# Fitting a minibinder to a B3/B4 domain

How does a small protein grip a surface where flexible, charged arginines lie among tyrosines, oily side chains and bare glycine backbone? Polar groups that give up water need new partners, while nonpolar ones need a close fit. That is the problem posed by this site on a B3/B4 tRNA-binding domain-containing protein from Eubacteriales.

The target sequence: MIEVIIKEELKEKCPSVAIGSIEAYVTVTGGREELWATIDEKCAEIQSTYKPEDILNIENIDSSRRAYKTLGKDPSRYRLSSESLVKRIVKGNELYKVNNVVDINNLISLTSCYSVGTYDLDKIEGNIYFTVGREGETYEGIGRGLINLENIPLFTDDKGHFGSTTSDSTRAMITSETSHILLNIISFNGDNVLKQYMDYGINLLENYARGKIIGIKVFS

The starting minibinder: NEEAKDILARAIASLEDNLDEDGKLDFDPDSPDNTPGTVKFAEEYLKKYRPYFSAALVKKAEELLSNQ

Predicted starting complex, target first:
Amino acid sequence: MIEVIIKEELKEKCPSVAIGSIEAYVTVTGGREELWATIDEKCAEIQSTYKPEDILNIENIDSSRRAYKTLGKDPSRYRLSSESLVKRIVKGNELYKVNNVVDINNLISLTSCYSVGTYDLDKIEGNIYFTVGREGETYEGIGRGLINLENIPLFTDDKGHFGSTTSDSTRAMITSETSHILLNIISFNGDNVLKQYMDYGINLLENYARGKIIGIKVFS
Amino acid sequence: NEEAKDILARAIASLEDNLDEDGKLDFDPDSPDNTPGTVKFAEEYLKKYRPYFSAALVKKAEELLSNQ
């Protein structure tokens, strides 16, 4: 299994950081009706469970927001991807359903309220680290302009940064040609619940993406 | 092109996430999503790839882009 190394500069400030990672081979397809039905059911559950004012009190979002504040990043301006997804659904907007693997990523994030990032391992070179962005660092986000990476928790490889807890770059995005992935569930409140969400993710990958699991591991 | 649909959908989501209380796009220079750049990006992609997008996606994109 590929290793993810959490850098000391992040762990010192966020000692409860943990990443639940799933490495798998997958088949990327268009949307799947059974997966869409599962997503719609989760969205309805979220809409019936939360009012807009409840979102920042969800523990898995709140702990990640506290991590941003500790790192010096304003989570109100640089919103966690998990918060963004939950907020969309509570506001009555639909989750965008693009392909089976992206849909699985977003379903896990909606279900867990953690930021989840899934990357094409064929676009990643060398070692994978999870660390903090430095002043002046940017990349182009998927469907966005430049993202200011200063003080954001992010993934990096030997070529540079490729994903973060706010938004991902285009370099390692899932495409119709993707077959080898690393799916990452990112916690800033320890690993007590990570295994249950990783088990859910394995089930979704096997059922909806013809997933062949290479390995599962919690990095901390 | 499936990648173009993913990219436009994410641009739309980013724009929606940065609406103020009046439903207007936030053009604060400190915006984390670089809203003017995302608007230009969404306009370019909508123009180039329209035949590949659903009517619902096109309608949503046009509504957001008109609220600048």

The binder has 68 residues, so any higher residue number belongs to the target. All structures and outcomes here come from computed predictions, not binding measurements. Each mutant is compared with the working design, the best so far, and its swaps are kept only if it ranks higher.

## The first helix and its surroundings

What does Ile12Pro + Phe41His do, given that the binder's Ile12 rests on target Tyr96 and its Phe41 on Gly143? Predicted affinity falls sharply. No reliable bound arrangement emerges. Proline probably disrupts the first helix, though the more polar histidine in the second may contribute.

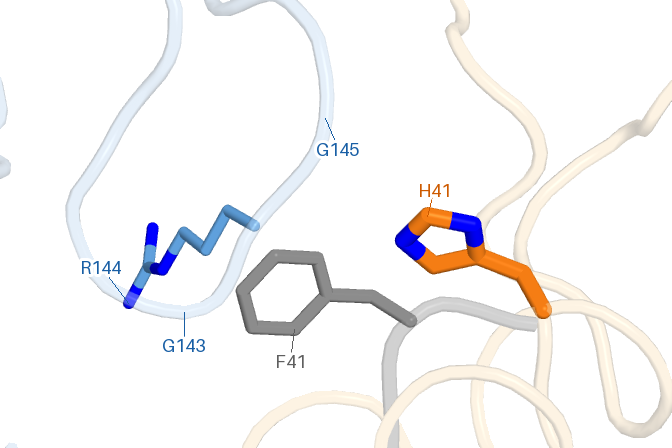
Phe41His, overlaid on the earlier pose near target Gly143 and Arg144, with the old side chain gray, the new one orange and target residues blue. The close-ups each come from a single predicted structure, whose polar contacts are dashed; only those that persist from model to model count as bonds in the text.

Asp17 makes a backbone hydrogen bond to target Arg79, and Asp33 forms a salt bridge with Arg144. How does Asp17Pro + Asp33Lys fare? It is expected to reduce affinity greatly. The binder cannot be placed with confidence, and either a helical proline or a positive charge facing arginine could be responsible.

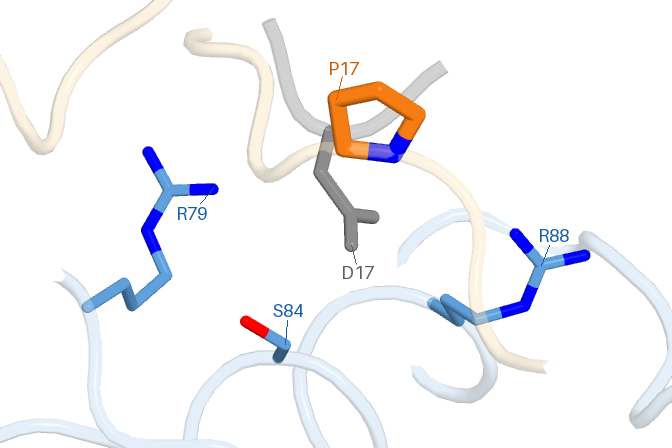
Asp17Pro, overlaid on the earlier pose near target Arg79, Ser84 and Arg88.

What about Arg10Tyr, where the binder's arginine lies against target Ile142? Predicted affinity holds about level, and Arg10 stays. Tyrosine also meets Ile142, suggesting that its ring can stand in for arginine's hydrocarbon stem.

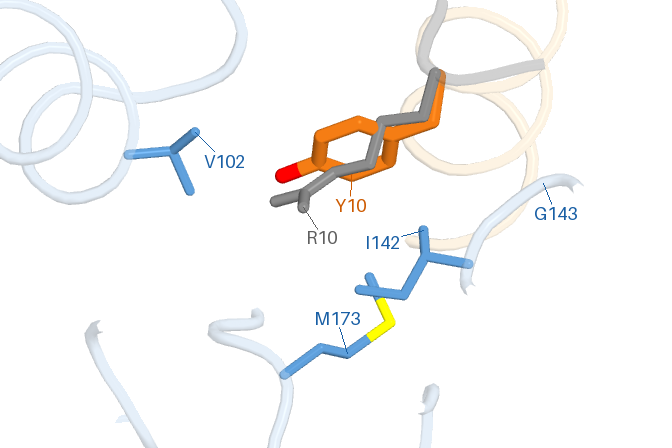
Arg10Tyr beside target Val102, Ile142, Gly143 and Met173.

Glu16 forms a salt bridge with target Arg88, while Leu57, in the third helix, grazes Tyr96. What follows from Glu16Asp + Leu57Phe? Predicted affinity falls. The pose is too uncertain to assign contacts, but shorter aspartate may struggle to reach Arg88, or phenylalanine may crowd its neighbors.

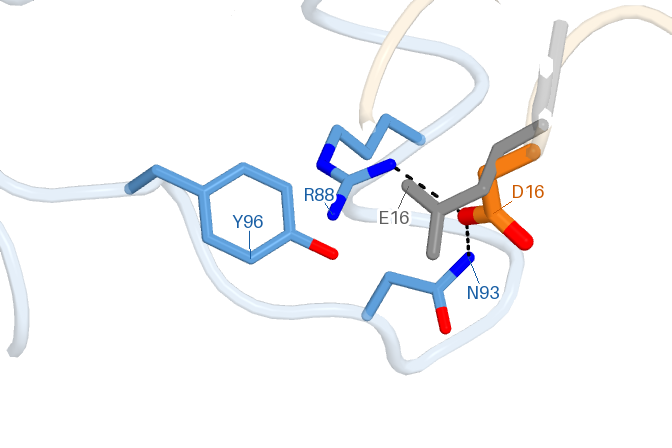
Glu16Asp with target Arg88, Asn93 and Tyr96.

How does Asp6Gln + Pro32Ser compare, when Asp6 sits against target Val98 and the loop residue Pro32 against Arg77 and Tyr78? Predicted affinity rises, and this mutant becomes the working design. Gln6 keeps Val98, reaches Met173 and hydrogen-bonds to the backbone of Ile174. Ser32 pairs backbone to backbone with Arg77. Glutamine's longer reach and donor amide could help, as could the backbone NH that proline lacked, so neither swap gets sole credit.

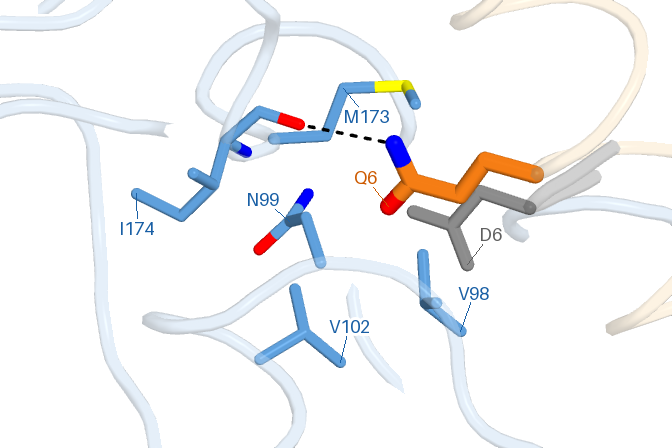
Asp6Gln among target Val98, Met173 and Ile174.

## The loop between the first two helices

Asp33 pairs with target Arg144, and Asn34 hydrogen-bonds to the backbone of Leu146. What happens with Asp33Glu + Asn34Gly? The pair is expected to reduce affinity. Glu33 bonds to Tyr78 and Asn148 instead, and Gly34 only brushes Arg144. The longer acid seems a poorer fit for the salt bridge, and glycine may loosen the loop.

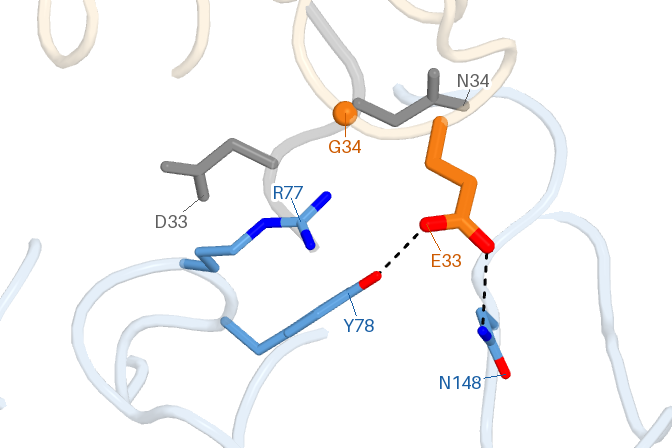
Asp33Glu + Asn34Gly near target Arg77, Tyr78 and Asn148, with the old binder overlaid on the new pose.

Does Asp28Tyr matter, at a loop position that scarcely reaches target Arg77? Predicted affinity goes down. The ring settles against Arg77, and the binder's Asp30 gains a hydrogen bond to Tyr78, so the contacts do not explain the decline.

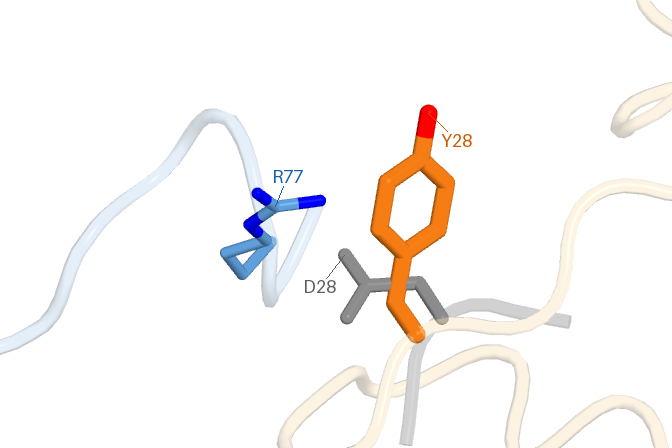
Asp28Tyr next to target Arg77.

## The helical face

Arg10 now lies against both Tyr96 and Ile142 of the target, while Leu19, just past the first helix, skims Lys91. Where does Arg10Asp + Leu19Phe lead? To a steep fall in predicted affinity. Asp10 retains only Ile142, Phe19 finds no lasting partner, and Gln6 loses its bond to Ile174. Since tyrosine is tolerated at position 10, the trouble may be aspartate's short reach or negative charge, though Phe19 could share the blame.

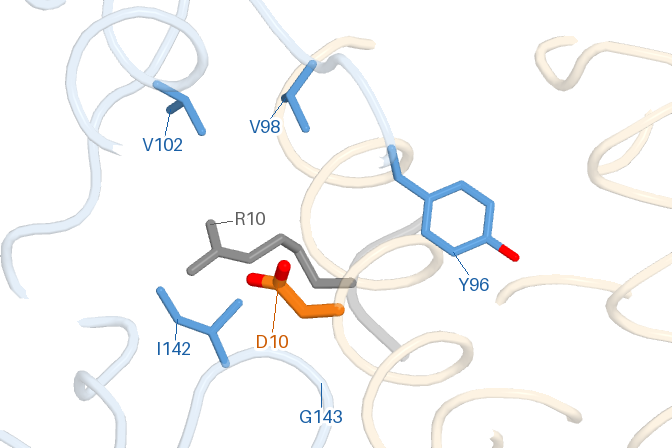
Arg10Asp amid target Tyr96, Val98 and Ile142.

Glu16 and Asp17 both form salt bridges with target Arg88 in the working design. What if Glu16Gln + Asp17Asn turns them into amides? Predicted affinity drops a long way. Gln16 still hydrogen-bonds to Arg88, but Asn17 makes only glancing contact with Ser84 and Arg88. Because the shapes hardly change, the lost charge is the likely cause.

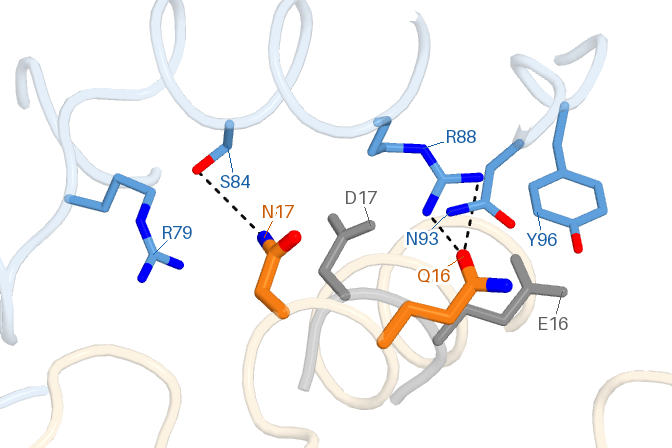
Glu16Gln + Asp17Asn with target Arg79, Ser84, Arg88 and Tyr96.

And Glu3Ala + Phe41Leu, where Glu3 touches target Thr175 and hydrogen-bonds to Ser176, and Phe41 covers Gly143? Predicted affinity is essentially unchanged, so neither swap is kept. Ala3 gives up the hydrogen bonds, while Leu41 still covers Gly143. Those bonds may be worth little more than bonds to water, and leucine appears to be an adequate cover.

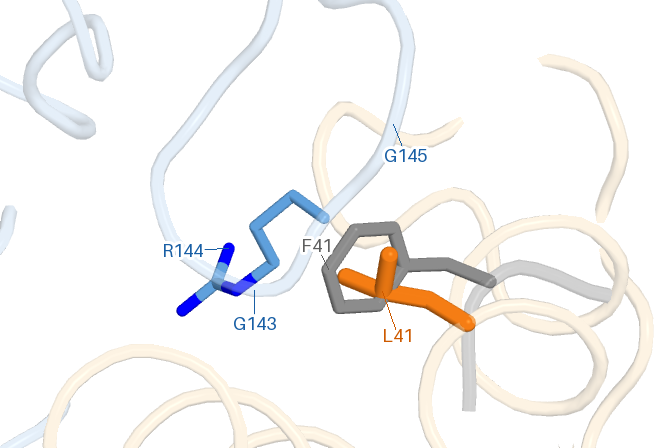
Phe41Leu beside target Gly143, Arg144 and Gly145.

Ala9, in the first helix, has no consistent target contact at this stage. What comes of Ala9Leu? This swap is expected to enhance affinity, and it is carried forward. Leu9 lies against target Tyr96, as Ile12 and Glu16 now do too, with Glu16 adding a hydrogen bond. Leucine probably completes a nonpolar cradle around the ring.

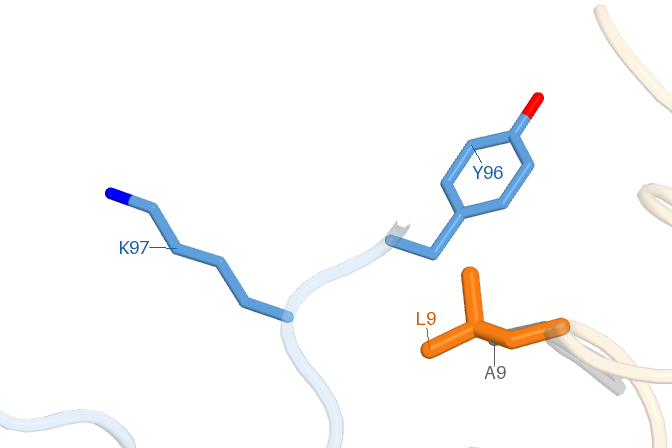
Ala9Leu with target Tyr96 and Lys97.

Gln6 touches target Val98 and Met173 and bonds to the Ile174 backbone, while Val39, in the second helix, has no regular target partner. How does Gln6Glu + Val39Ala do? Predicted affinity falls. Glu6 keeps the packing but loses the hydrogen bond. Like the original aspartate, it cannot donate to a backbone carbonyl, a plausible explanation, although Ala39 might also weaken the binder's fold.

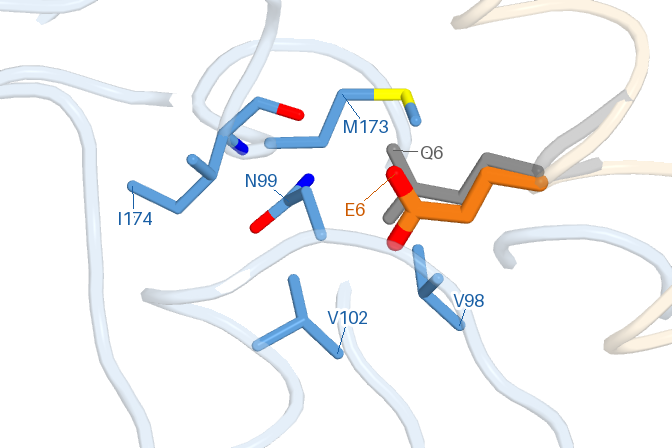
Gln6Glu among target Val98, Met173 and Ile174.

## Where the loop meets target Arg144

Asp33 now nestles against target Arg77, Tyr78 and Arg79, bonds to the Arg79 backbone, and holds Arg144 by a salt bridge and a backbone hydrogen bond. Asn34 bonds to the Arg144 backbone. What is the effect of Asp33Leu + Asn34Asp? It is expected to reduce affinity. Leu33 merely leans on Arg144, Asp34 disengages, and the binder's Asn18, Ser31 and Thr38 lose hydrogen bonds to the target. A polar network appears to unravel.

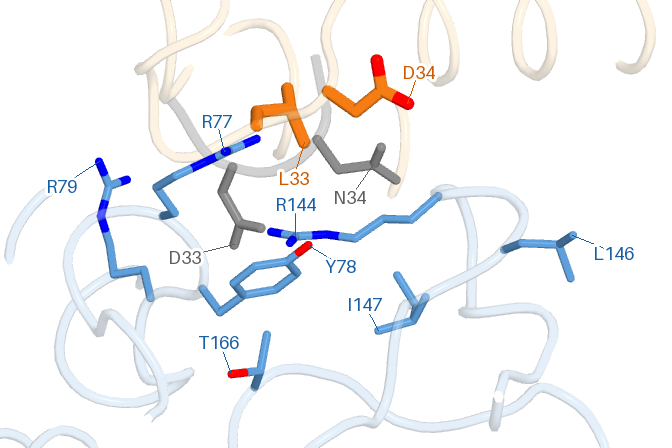
Asp33Leu + Asn34Asp near target Tyr78, Arg79, Arg144 and Leu146.

What does Asp33Val do alone, starting from those same contacts? Predicted affinity declines. Val33 keeps Tyr78 and the backbone bond to Arg144, but the salt bridge and the same neighboring hydrogen bonds disappear. This isolates position 33 and, alongside the glutamate mutant, suggests that both charge and length count.

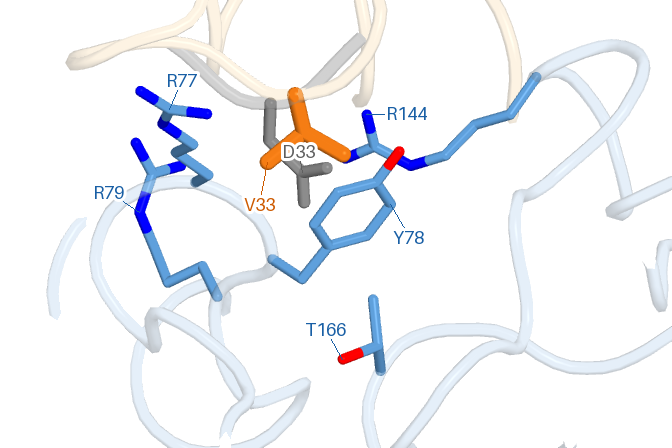
Asp33Val with target Arg77, Tyr78, Arg79 and Arg144.

## Along the first helix and its flanking loops

Leu9 rests on target Tyr96, and the backbone of Pro29 bonds to Arg77. How does Leu9Trp + Pro29Gln turn out? Predicted affinity falls steeply. Trp9 still meets Tyr96, but Gln29 loses its hold, and the loop's hydrogen bonds shift from Arg79 toward Arg77 and Tyr78. Tryptophan may be too bulky, or the loop may depend on proline's rigidity.

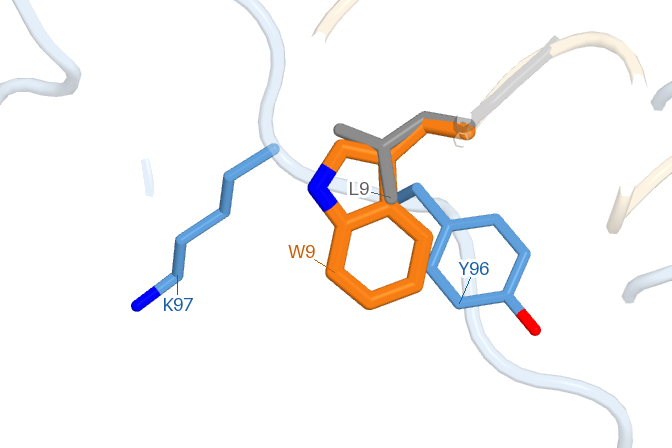
Leu9Trp beside target Tyr96 and Lys97.

Glu2, just ahead of the first helix, has no stable target contact, and Ser14 only grazes Arg144. What about Glu2Lys + Ser14Trp? Predicted affinity rises, and both swaps are kept. Lys2 forms a salt bridge with target Glu177, and Trp14 lies against Arg144, although some hydrogen bonds to Arg79 are lost. The gain could come from the new charge pair, from an aromatic ring meeting arginine, or from both.

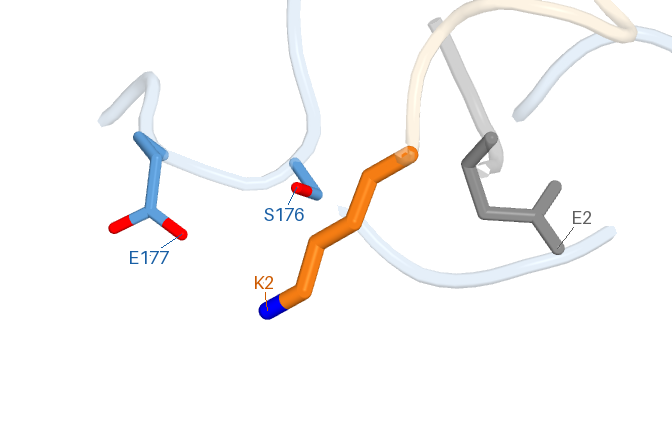
Glu2Lys near target Ser176 and Glu177.

## The whole interface

The best design overall carries Glu2Lys + Asp6Gln + Ala9Leu + Ser14Trp + Pro32Ser. Its interface is confidently modelled, and its predicted affinity is far above that of the start.

Its sequence: NKEAKQILLRAIAWLEDNLDEDGKLDFDPDSSDNTPGTVKFAEEYLKKYRPYFSAALVKKAEELLSNQ

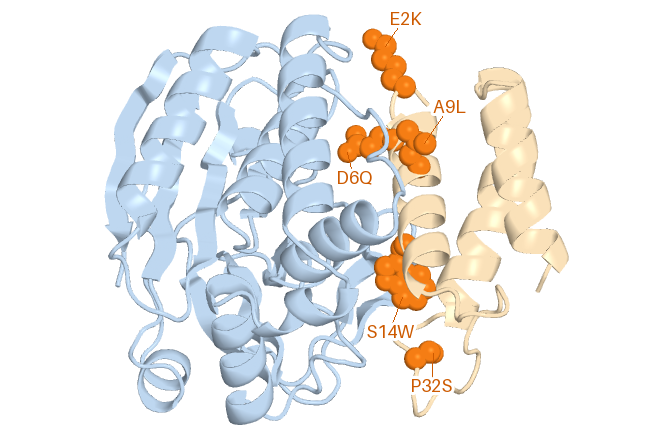
The final complex, with the target pale blue, the binder pale orange and side chains that differ from the start as orange spheres.

The predictions favor a first helix that surrounds target Tyr96 with nonpolar side chains: Leu9, supported by Ile12 and Ala13. They also favor acids facing the target's arginines, with Glu16 and Asp17 at Arg88 and the short Asp33 at Arg144. Position 6 seems to want a hydrogen-bond donor long enough to reach the Ile174 backbone.

Lys2 near Glu177, Trp14 against Arg144 and Ser32 beside Arg77 all belong to favored pairs of swaps, though their separate contributions are unknown. There is some freedom at position 10, where arginine or tyrosine covers Ile142, and at 41, where phenylalanine or leucine covers Gly143.

The predictions argue against neutralizing the acids at 16 and 17, replacing Asp33, or putting tyrosine at 28. Less certainly, because these swaps come paired with others, they discourage proline within the first helix, an acid at 6 or 10, a shorter acid at 16, tryptophan at 9, and the loss of Pro29 or Asn34.